The binder covers a mostly helical surface, edged by loops, on a bacterial NifU-family Fe-S cluster assembly protein of the SUF system. The structures and binding effects described here are all predictions, and nothing has been measured.

Target sequence: MSERSPIDALYREVILDHHRHPRNFGPLEGADALVEGYNPLCGDRVEIGVKIEGGKLKDCRFKGEGCSICMSSASMMTEELIGREVAEVQETVDGFRALLKGEECPLAVEGDLESLVGVRNFPVRIKCALLPWTTLNDALAQVRGAKV

Starting binder, a 63-residue minibinder: SYAERFRGFSRREFRLAFFRRFRAENEALYRRLVAEGDPGNARTIRELERDIERLSRRIARLQ

The predicted pose of the binder on its target:
Amino acid sequence: MSERSPIDALYREVILDHHRHPRNFGPLEGADALVEGYNPLCGDRVEIGVKIEGGKLKDCRFKGEGCSICMSSASMMTEELIGREVAEVQETVDGFRALLKGEECPLAVEGDLESLVGVRNFPVRIKCALLPWTTLNDALAQVRGAKV
Amino acid sequence: SYAERFRGFSRREFRLAFFRRFRAENEALYRRLVAEGDPGNARTIRELERDIERLSRRIARLQ
Repeated sequence: MSERSPIDALYREVILDHHRHPRNFGPLEGADALVEGYNPLCGDRVEIGVKIEGGKLKDCRFKGEGCSICMSSASMMTEELIGREVAEVQETVDGFRALLKGEECPLAVEGDLESLVGVRNFPVRIKCALLPWTTLNDALAQVRGAKV
Repeated sequence: SYAERFRGFSRREFRLAFFRRFRAENEALYRRLVAEGDPGNARTIRELERDIERLSRRIARLQ
């Protein structure tokens, strides 16, 4: 029970901002992969489109219907990861998953993503926060399979 | 930056808006899972009850 820091309050405001003003929301023309993720418990659905160029995530967009945690997580994910090397993206996905599950994680979470760390205190919503990230991993795996 | 995006909002009002939305989302999920009656959701239902209660207390303190 340690959600009383000023940082925790600020991060909750960031979550609402991403939910109300989602970044990179919408279709991705000519996506290299387009994958849907679904959480049967809460009914969240997210669709992630990616473009990979030169080993980097050149573009990433999402659509979907879901709770504020899932939608804000998708928005934050796209904003943080566009432009990064695919290997770095995959490391960040794995690290974020470990962090939310309370596992040891060497990954330093920066920026708006820090606002989601408190989701650990609401276990039912951990899968909501992770759904866009696991869906992104599936999209990246699909691109690797198609290009090899 | 965060600071620029939140300028002009009361921190209390913004937090209250988030907590009310989040509670409403958890209440809706709670009602759906209870109505489905699947024993496999028993732990999740208990977790939702706890989360709704915590959110209700925080909302009350901010009002």

The binder's first helix lies by the target's Asp17, its second runs from the target's Glu13 past Ser68 to Leu41, and its third meets the target's Phe122 and Val124. Every swap is in the binder, and each variant is made from and compared with the current lead, initially the starting design.

Q: What do E25Q, N26D and E47P do together?

A: Predicted binding is greatly reduced, and the binder has no reliable placement. Its Glu25 had hydrogen-bonded to the target's Ser68, Asn26 to the target's Arg125, and Glu47 had rested on the target's Val124. Proline may disrupt the third helix, but the swaps cannot be judged separately.

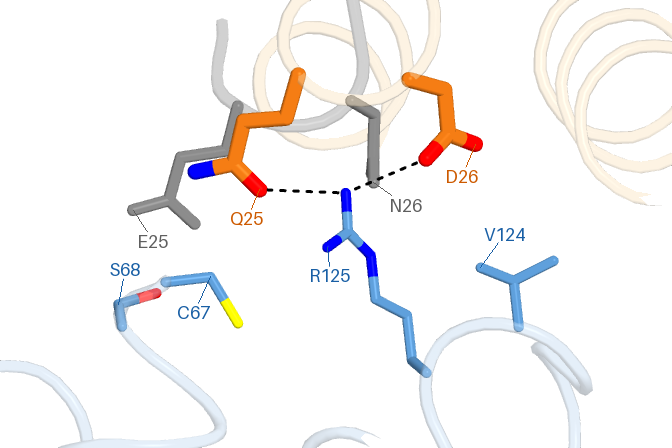
E25Q and N26D near the target's Cys67, Ser68 and Arg125, with old side chains gray, new ones orange and target residues blue. Throughout, dashed lines are the polar contacts of just the one model drawn; only those that persist from model to model count as bonds in the text.

Q: How does L48K fare?

A: It is predicted to be very harmful. The binder's Leu48 lies against the target's Val124, and with lysine the binding mode becomes uncertain. A charge probably suits this nonpolar contact poorly.

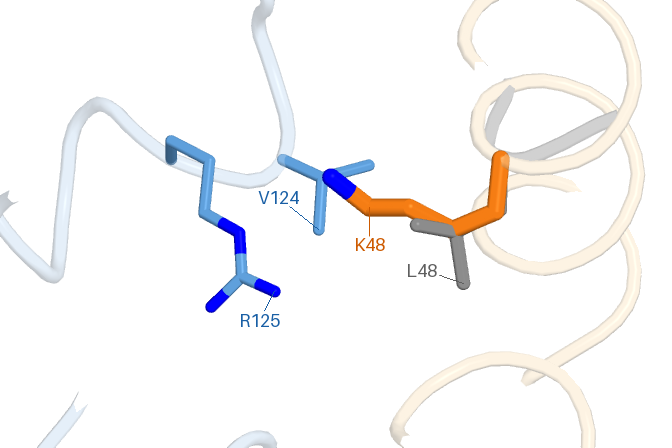
L48K by the target's Val124 and Arg125, with the variant laid onto the earlier pose.

Q: What about L29Y, in the second helix?

A: It comes out far behind in the prediction. The binder's Leu29 touches the target's Cys42, whereas the tyrosine variant finds no dependable position. A large, rigid ring may not fit beside this loop.

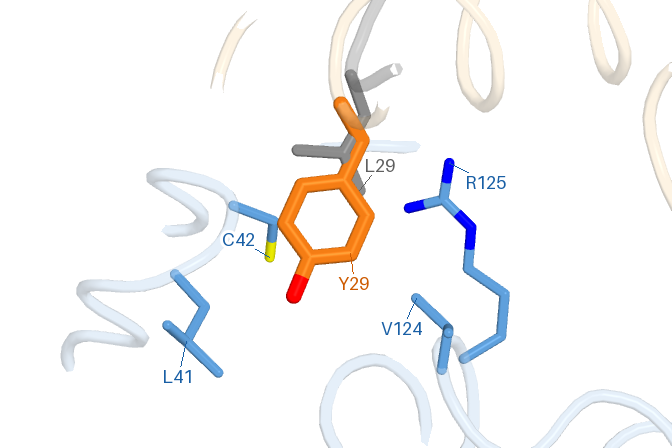
L29Y near the target's Leu41, Cys42 and Arg125.

Q: What follows from F14L?

A: Predicted binding is improved. The binder's Phe14 touched the target's Glu13, and leucine keeps that contact while also reaching the target's Leu16. The added nonpolar contact plausibly explains the gain. This variant becomes the current lead.

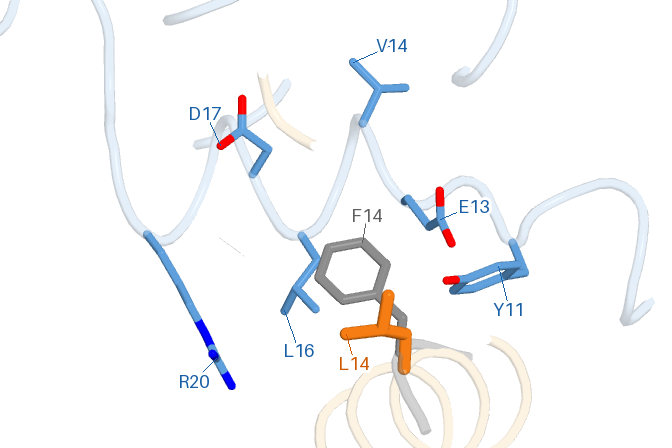
F14L beside the target's Glu13 and Leu16.

Q: How does L29M compare?

A: It is predicted to be neutral and is not kept. Methionine retains the target's Cys42 and adds its Leu41 and Arg125, while the binder's Glu25 trades a backbone hydrogen bond to Arg125 for a salt bridge. A flexible chain seems to fit where tyrosine does not.

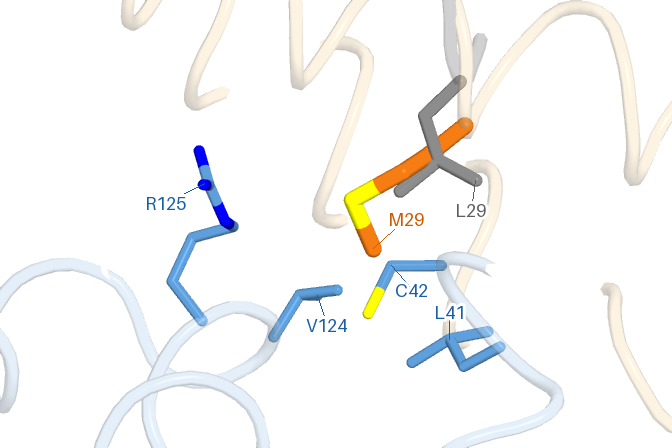
L29M among the target's Leu41, Cys42 and Arg125.

Q: What does R15N do?

A: Predicted binding is essentially unchanged, so the current lead stays. The binder's Arg15 formed a salt bridge with the target's Asp8 and touched its Tyr11. Asparagine instead hydrogen-bonds to the target's Arg12, suggesting that the salt bridge is replaceable.

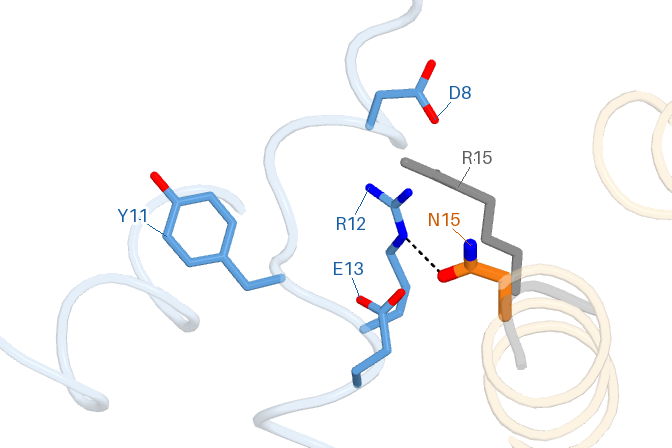
R15N near the target's Asp8, Tyr11 and Arg12.

Q: What happens when F6Y accompanies R58E?

A: The pair is predicted to be beneficial and gives a new current lead. The binder's Phe6 lay against the target's Leu16, Asp17 and Arg20, while tyrosine concentrates on Asp17 and hydrogen-bonds to it. The binder's Arg58 touched the target's Ile7 and paired with its Asp8, but glutamate has no lasting contact here. The binder's Arg21 also gains a hydrogen bond to the target's His19. The new bonds may help, though neither swap is tested alone.

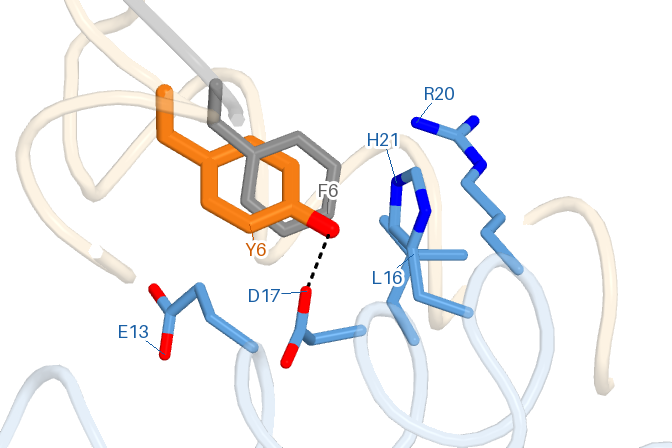
F6Y by the target's Leu16, Asp17 and Arg20.

Q: How do F19E, D51W and L55V fare as a set?

A: They are predicted to be strongly deleterious, leaving the binder's position unresolved. Its Phe19 had touched the target's Arg12, and its Asp51 and Leu55 had both met the target's Phe122. Lost aromatic contact or crowding around Phe122 could be responsible.

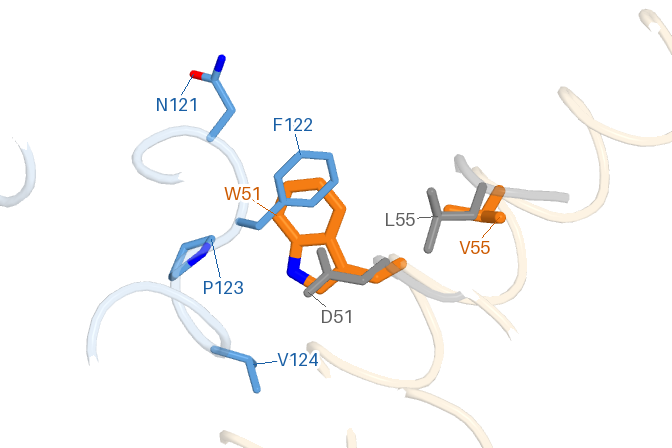
D51W and L55V near the target's Asn121, Phe122 and Val124.

Q: What is the effect of F22I with E25N?

A: Predicted binding is sharply reduced, and the binder sits differently. Its Phe22 had nestled among the target's Ile69, Phe122 and Arg125, with Glu25 bonded to the target's Ser68. Now isoleucine lies by the target's Glu13, Val14 and Asp17, and asparagine only grazes the target's Arg23 and Asp112. One or both original residues probably anchor the helix.

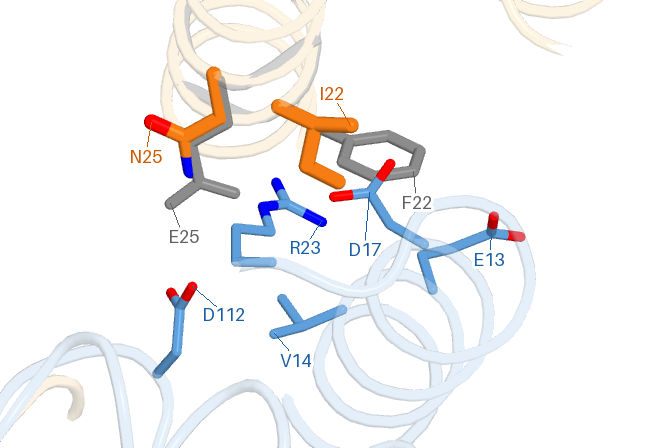
F22I and E25N near the target's Glu13, Asp17 and Arg23, with the old binder laid onto the new pose.

Q: And R11I with F22L?

A: This variant comes out behind in the prediction. At binder position 22, leucine keeps the target's Phe122 but loses its Ile69 and Arg125. Position 11 gives up only a faint contact with the target's Glu13, so the missing ring is the likelier, though unproven, cause.

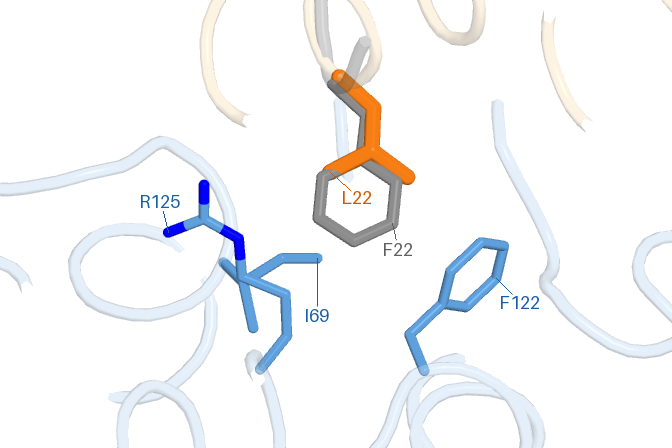
F22L beside the target's Ile69, Phe122 and Arg125.

Q: What comes of combining R5H, R11M and L48D?

A: The combination is predicted to be very harmful. At binder position 5, a salt bridge to the target's Asp17 becomes a hydrogen bond, and position 11 still just brushes the target's Glu13. Aspartate at 48 scarcely reaches the target's Val124, and the binder's Glu47 loses that residue too. This echoes L48K, although the other swaps may contribute.

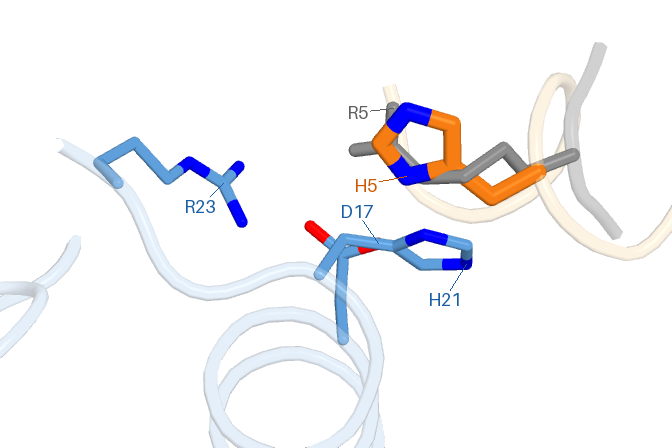
R5H near the target's Asp17, His21 and Arg23.

Q: How do E47L and L48A do together?

A: Predicted binding is reduced. Leucine at binder position 47 still touches the target's Val124, but alanine at 48 hardly does. Position 48 appears to need size as well as nonpolar character, though E47L may share the blame.

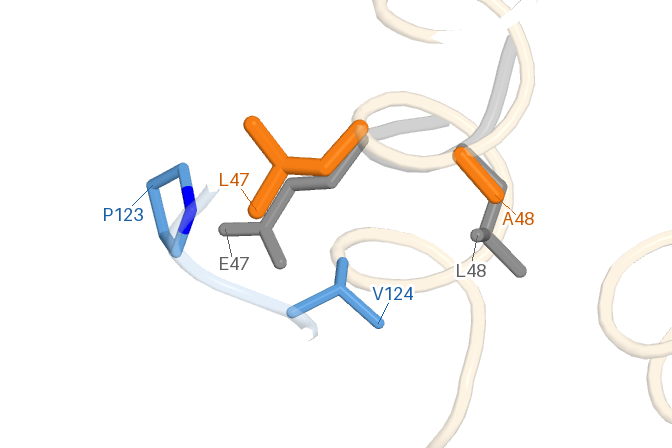
E47L and L48A by the target's Pro123 and Val124.

Q: What do Y2V, R15I and D51S do together?

A: They come out ahead in the prediction and all enter the current lead. Valine at binder position 2 keeps the target's Glu13 and Asp17, and serine at 51 keeps the target's Phe122. The binder's Arg15 had paired with the target's Glu13 while lying near the like-charged Arg12, and isoleucine instead rests against the target's Tyr11 and Arg12. Relieved repulsion might help, but R15N also removed that charge without benefit, and no swap earns the credit alone.

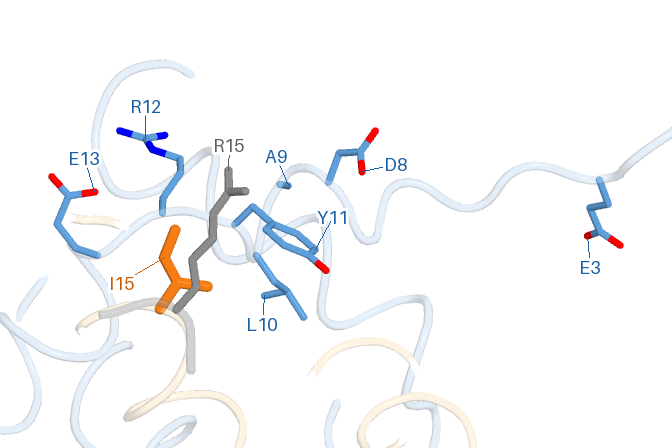
R15I near the target's Tyr11, Arg12 and Glu13.

Q: Where does R21Q leave the design?

A: It is predicted to be harmless, with no gain, and is not adopted. The binder's Arg21 leans on the target's His19, while glutamine only skims His19 and the target's Ser68. That contact seems to contribute little.

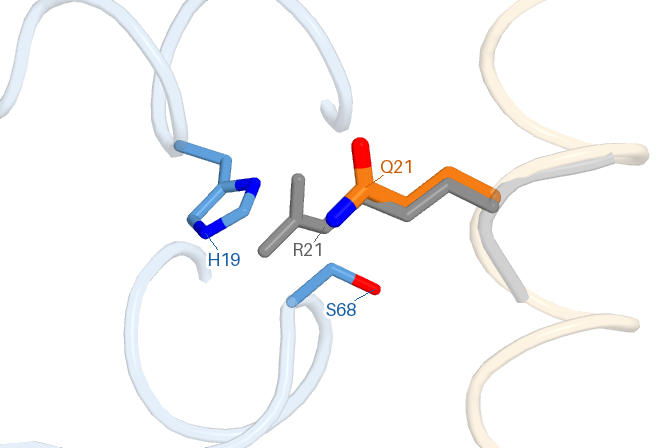
R21Q beside the target's His19 and Ser68.

Q: What does A17I bring?

A: Predicted binding is about unchanged, and the current lead stands. The binder's Ala17 is almost out of reach of the target's Leu16 and Arg20. Isoleucine makes fuller contact with Leu16, apparently too little to matter.

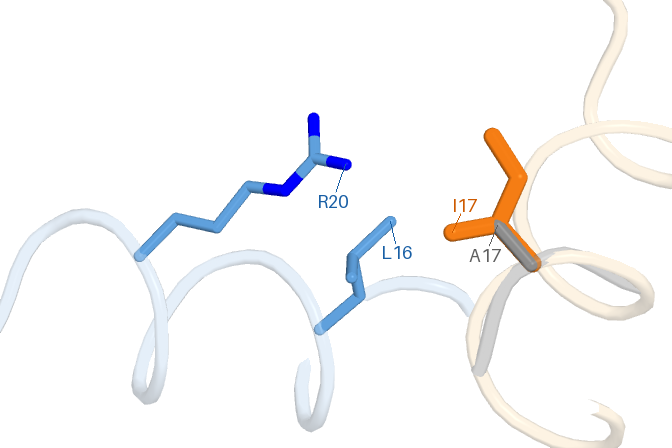
A17I near the target's Leu16 and Arg20.

Q: How does E47V fare?

A: It is predicted to be highly deleterious, with no trustworthy binding mode. The binder's Glu47 only brushes the target's Pro123 and Val124, so contacts do not explain this. Valine's poor fit to helices is one possibility.

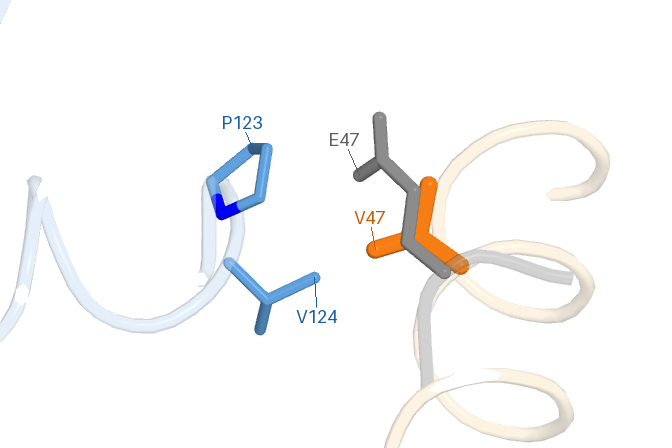
E47V by the target's Pro123 and Val124.

Q: What about E25V with L29I?

A: The pair comes out far behind in the prediction, and the binder's placement is uncertain. Valine cannot reproduce the side-chain hydrogen bonding of the binder's Glu25 to the target's Ser68, and isoleucine reshapes the side chain that met the target's Cys42. Either could matter.

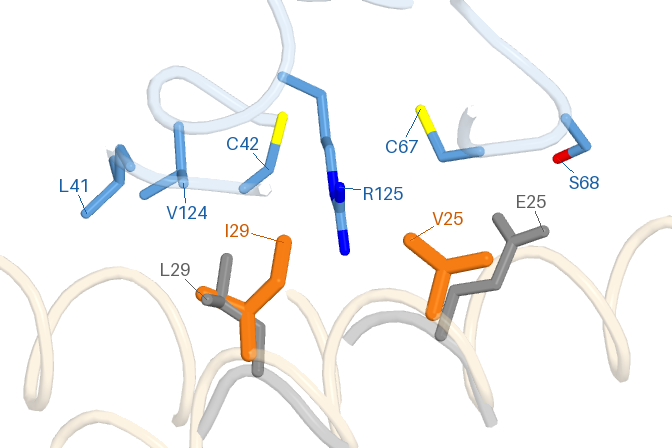
E25V and L29I near the target's Cys42, Ser68 and Arg125, with the variant laid onto the earlier pose.

Q: What is the effect of R54I?

A: It is predicted to be neutral and is not carried forward. Isoleucine keeps the contacts that the binder's Arg54 made with the target's Ile7 and Phe122. The lost hydrogen bond to the target's Asn121 appears dispensable.

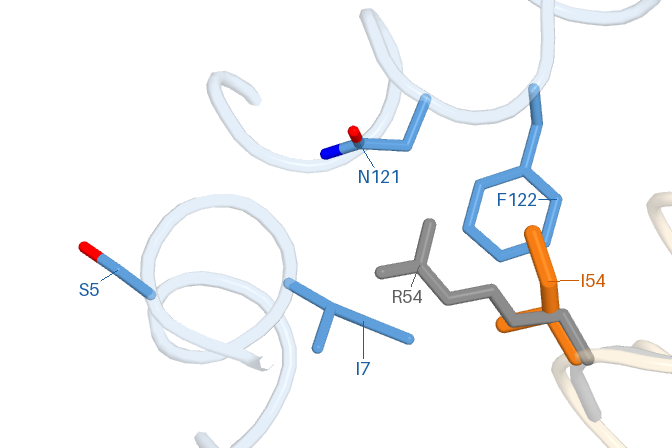
R54I near the target's Ile7, Asn121 and Phe122.

Q: What happens with R21Q, T44V and E47D?

A: Predicted binding is much reduced, and the binder moves. Its position 44 leaves the target's Leu41 and Val124 for His19 and Arg20. Aspartate at 47 now bonds to the target's His19, while glutamine at 21 leaves that residue and grazes Val124. Since R21Q alone was neutral, suspicion falls on the other two swaps.

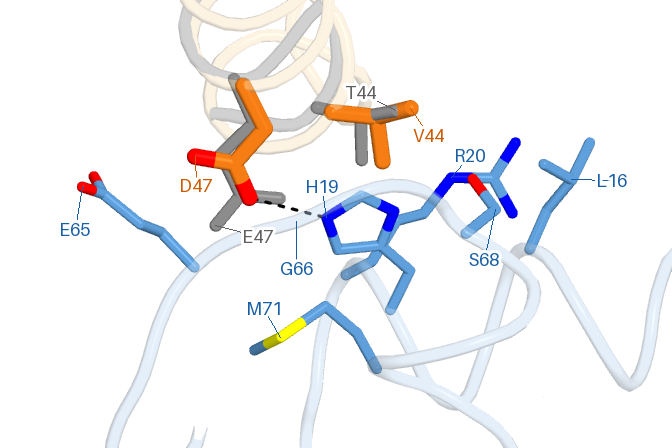
T44V and E47D near the target's His19 and Arg20, with the old binder laid onto the new pose.

The best design overall carries Y2V, F6Y, F14L, R15I, D51S and R58E. It comes out far ahead of the start in the prediction, with a confidently modelled interface in which the binder's Glu58 now hydrogen-bonds to the target's Tyr11.

Its sequence: SVAERYRGFSRRELILAFFRRFRAENEALYRRLVAEGDPGNARTIRELERSIERLSREIARLQ

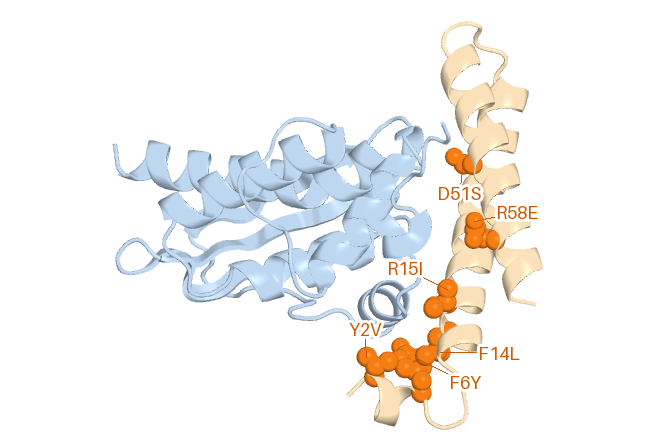
The whole final complex, with the target pale blue, the binder pale orange and side chains that differ from the start as orange spheres.

The predictions favor leucine at binder position 48 against the target's Val124, leucine or methionine at 29 against the target's Cys42, and leucine at 14 reaching the target's Leu16. Combined swaps also support phenylalanine at 22 among the target's Ile69, Phe122 and Arg125, and glutamate at 25 bonded to the target's Ser68. Tyrosine at 6, bonded to the target's Asp17, and isoleucine at 15, against the target's Tyr11, are favored only alongside their companion swaps. Binder positions 17, 21 and 54 tolerate the changes tried.

The predictions argue against lysine at 48, tyrosine at 29 and valine at 47. Less directly, they also disfavor aspartate or alanine at 48, losing the ring at 22, and replacing the glutamate at 25.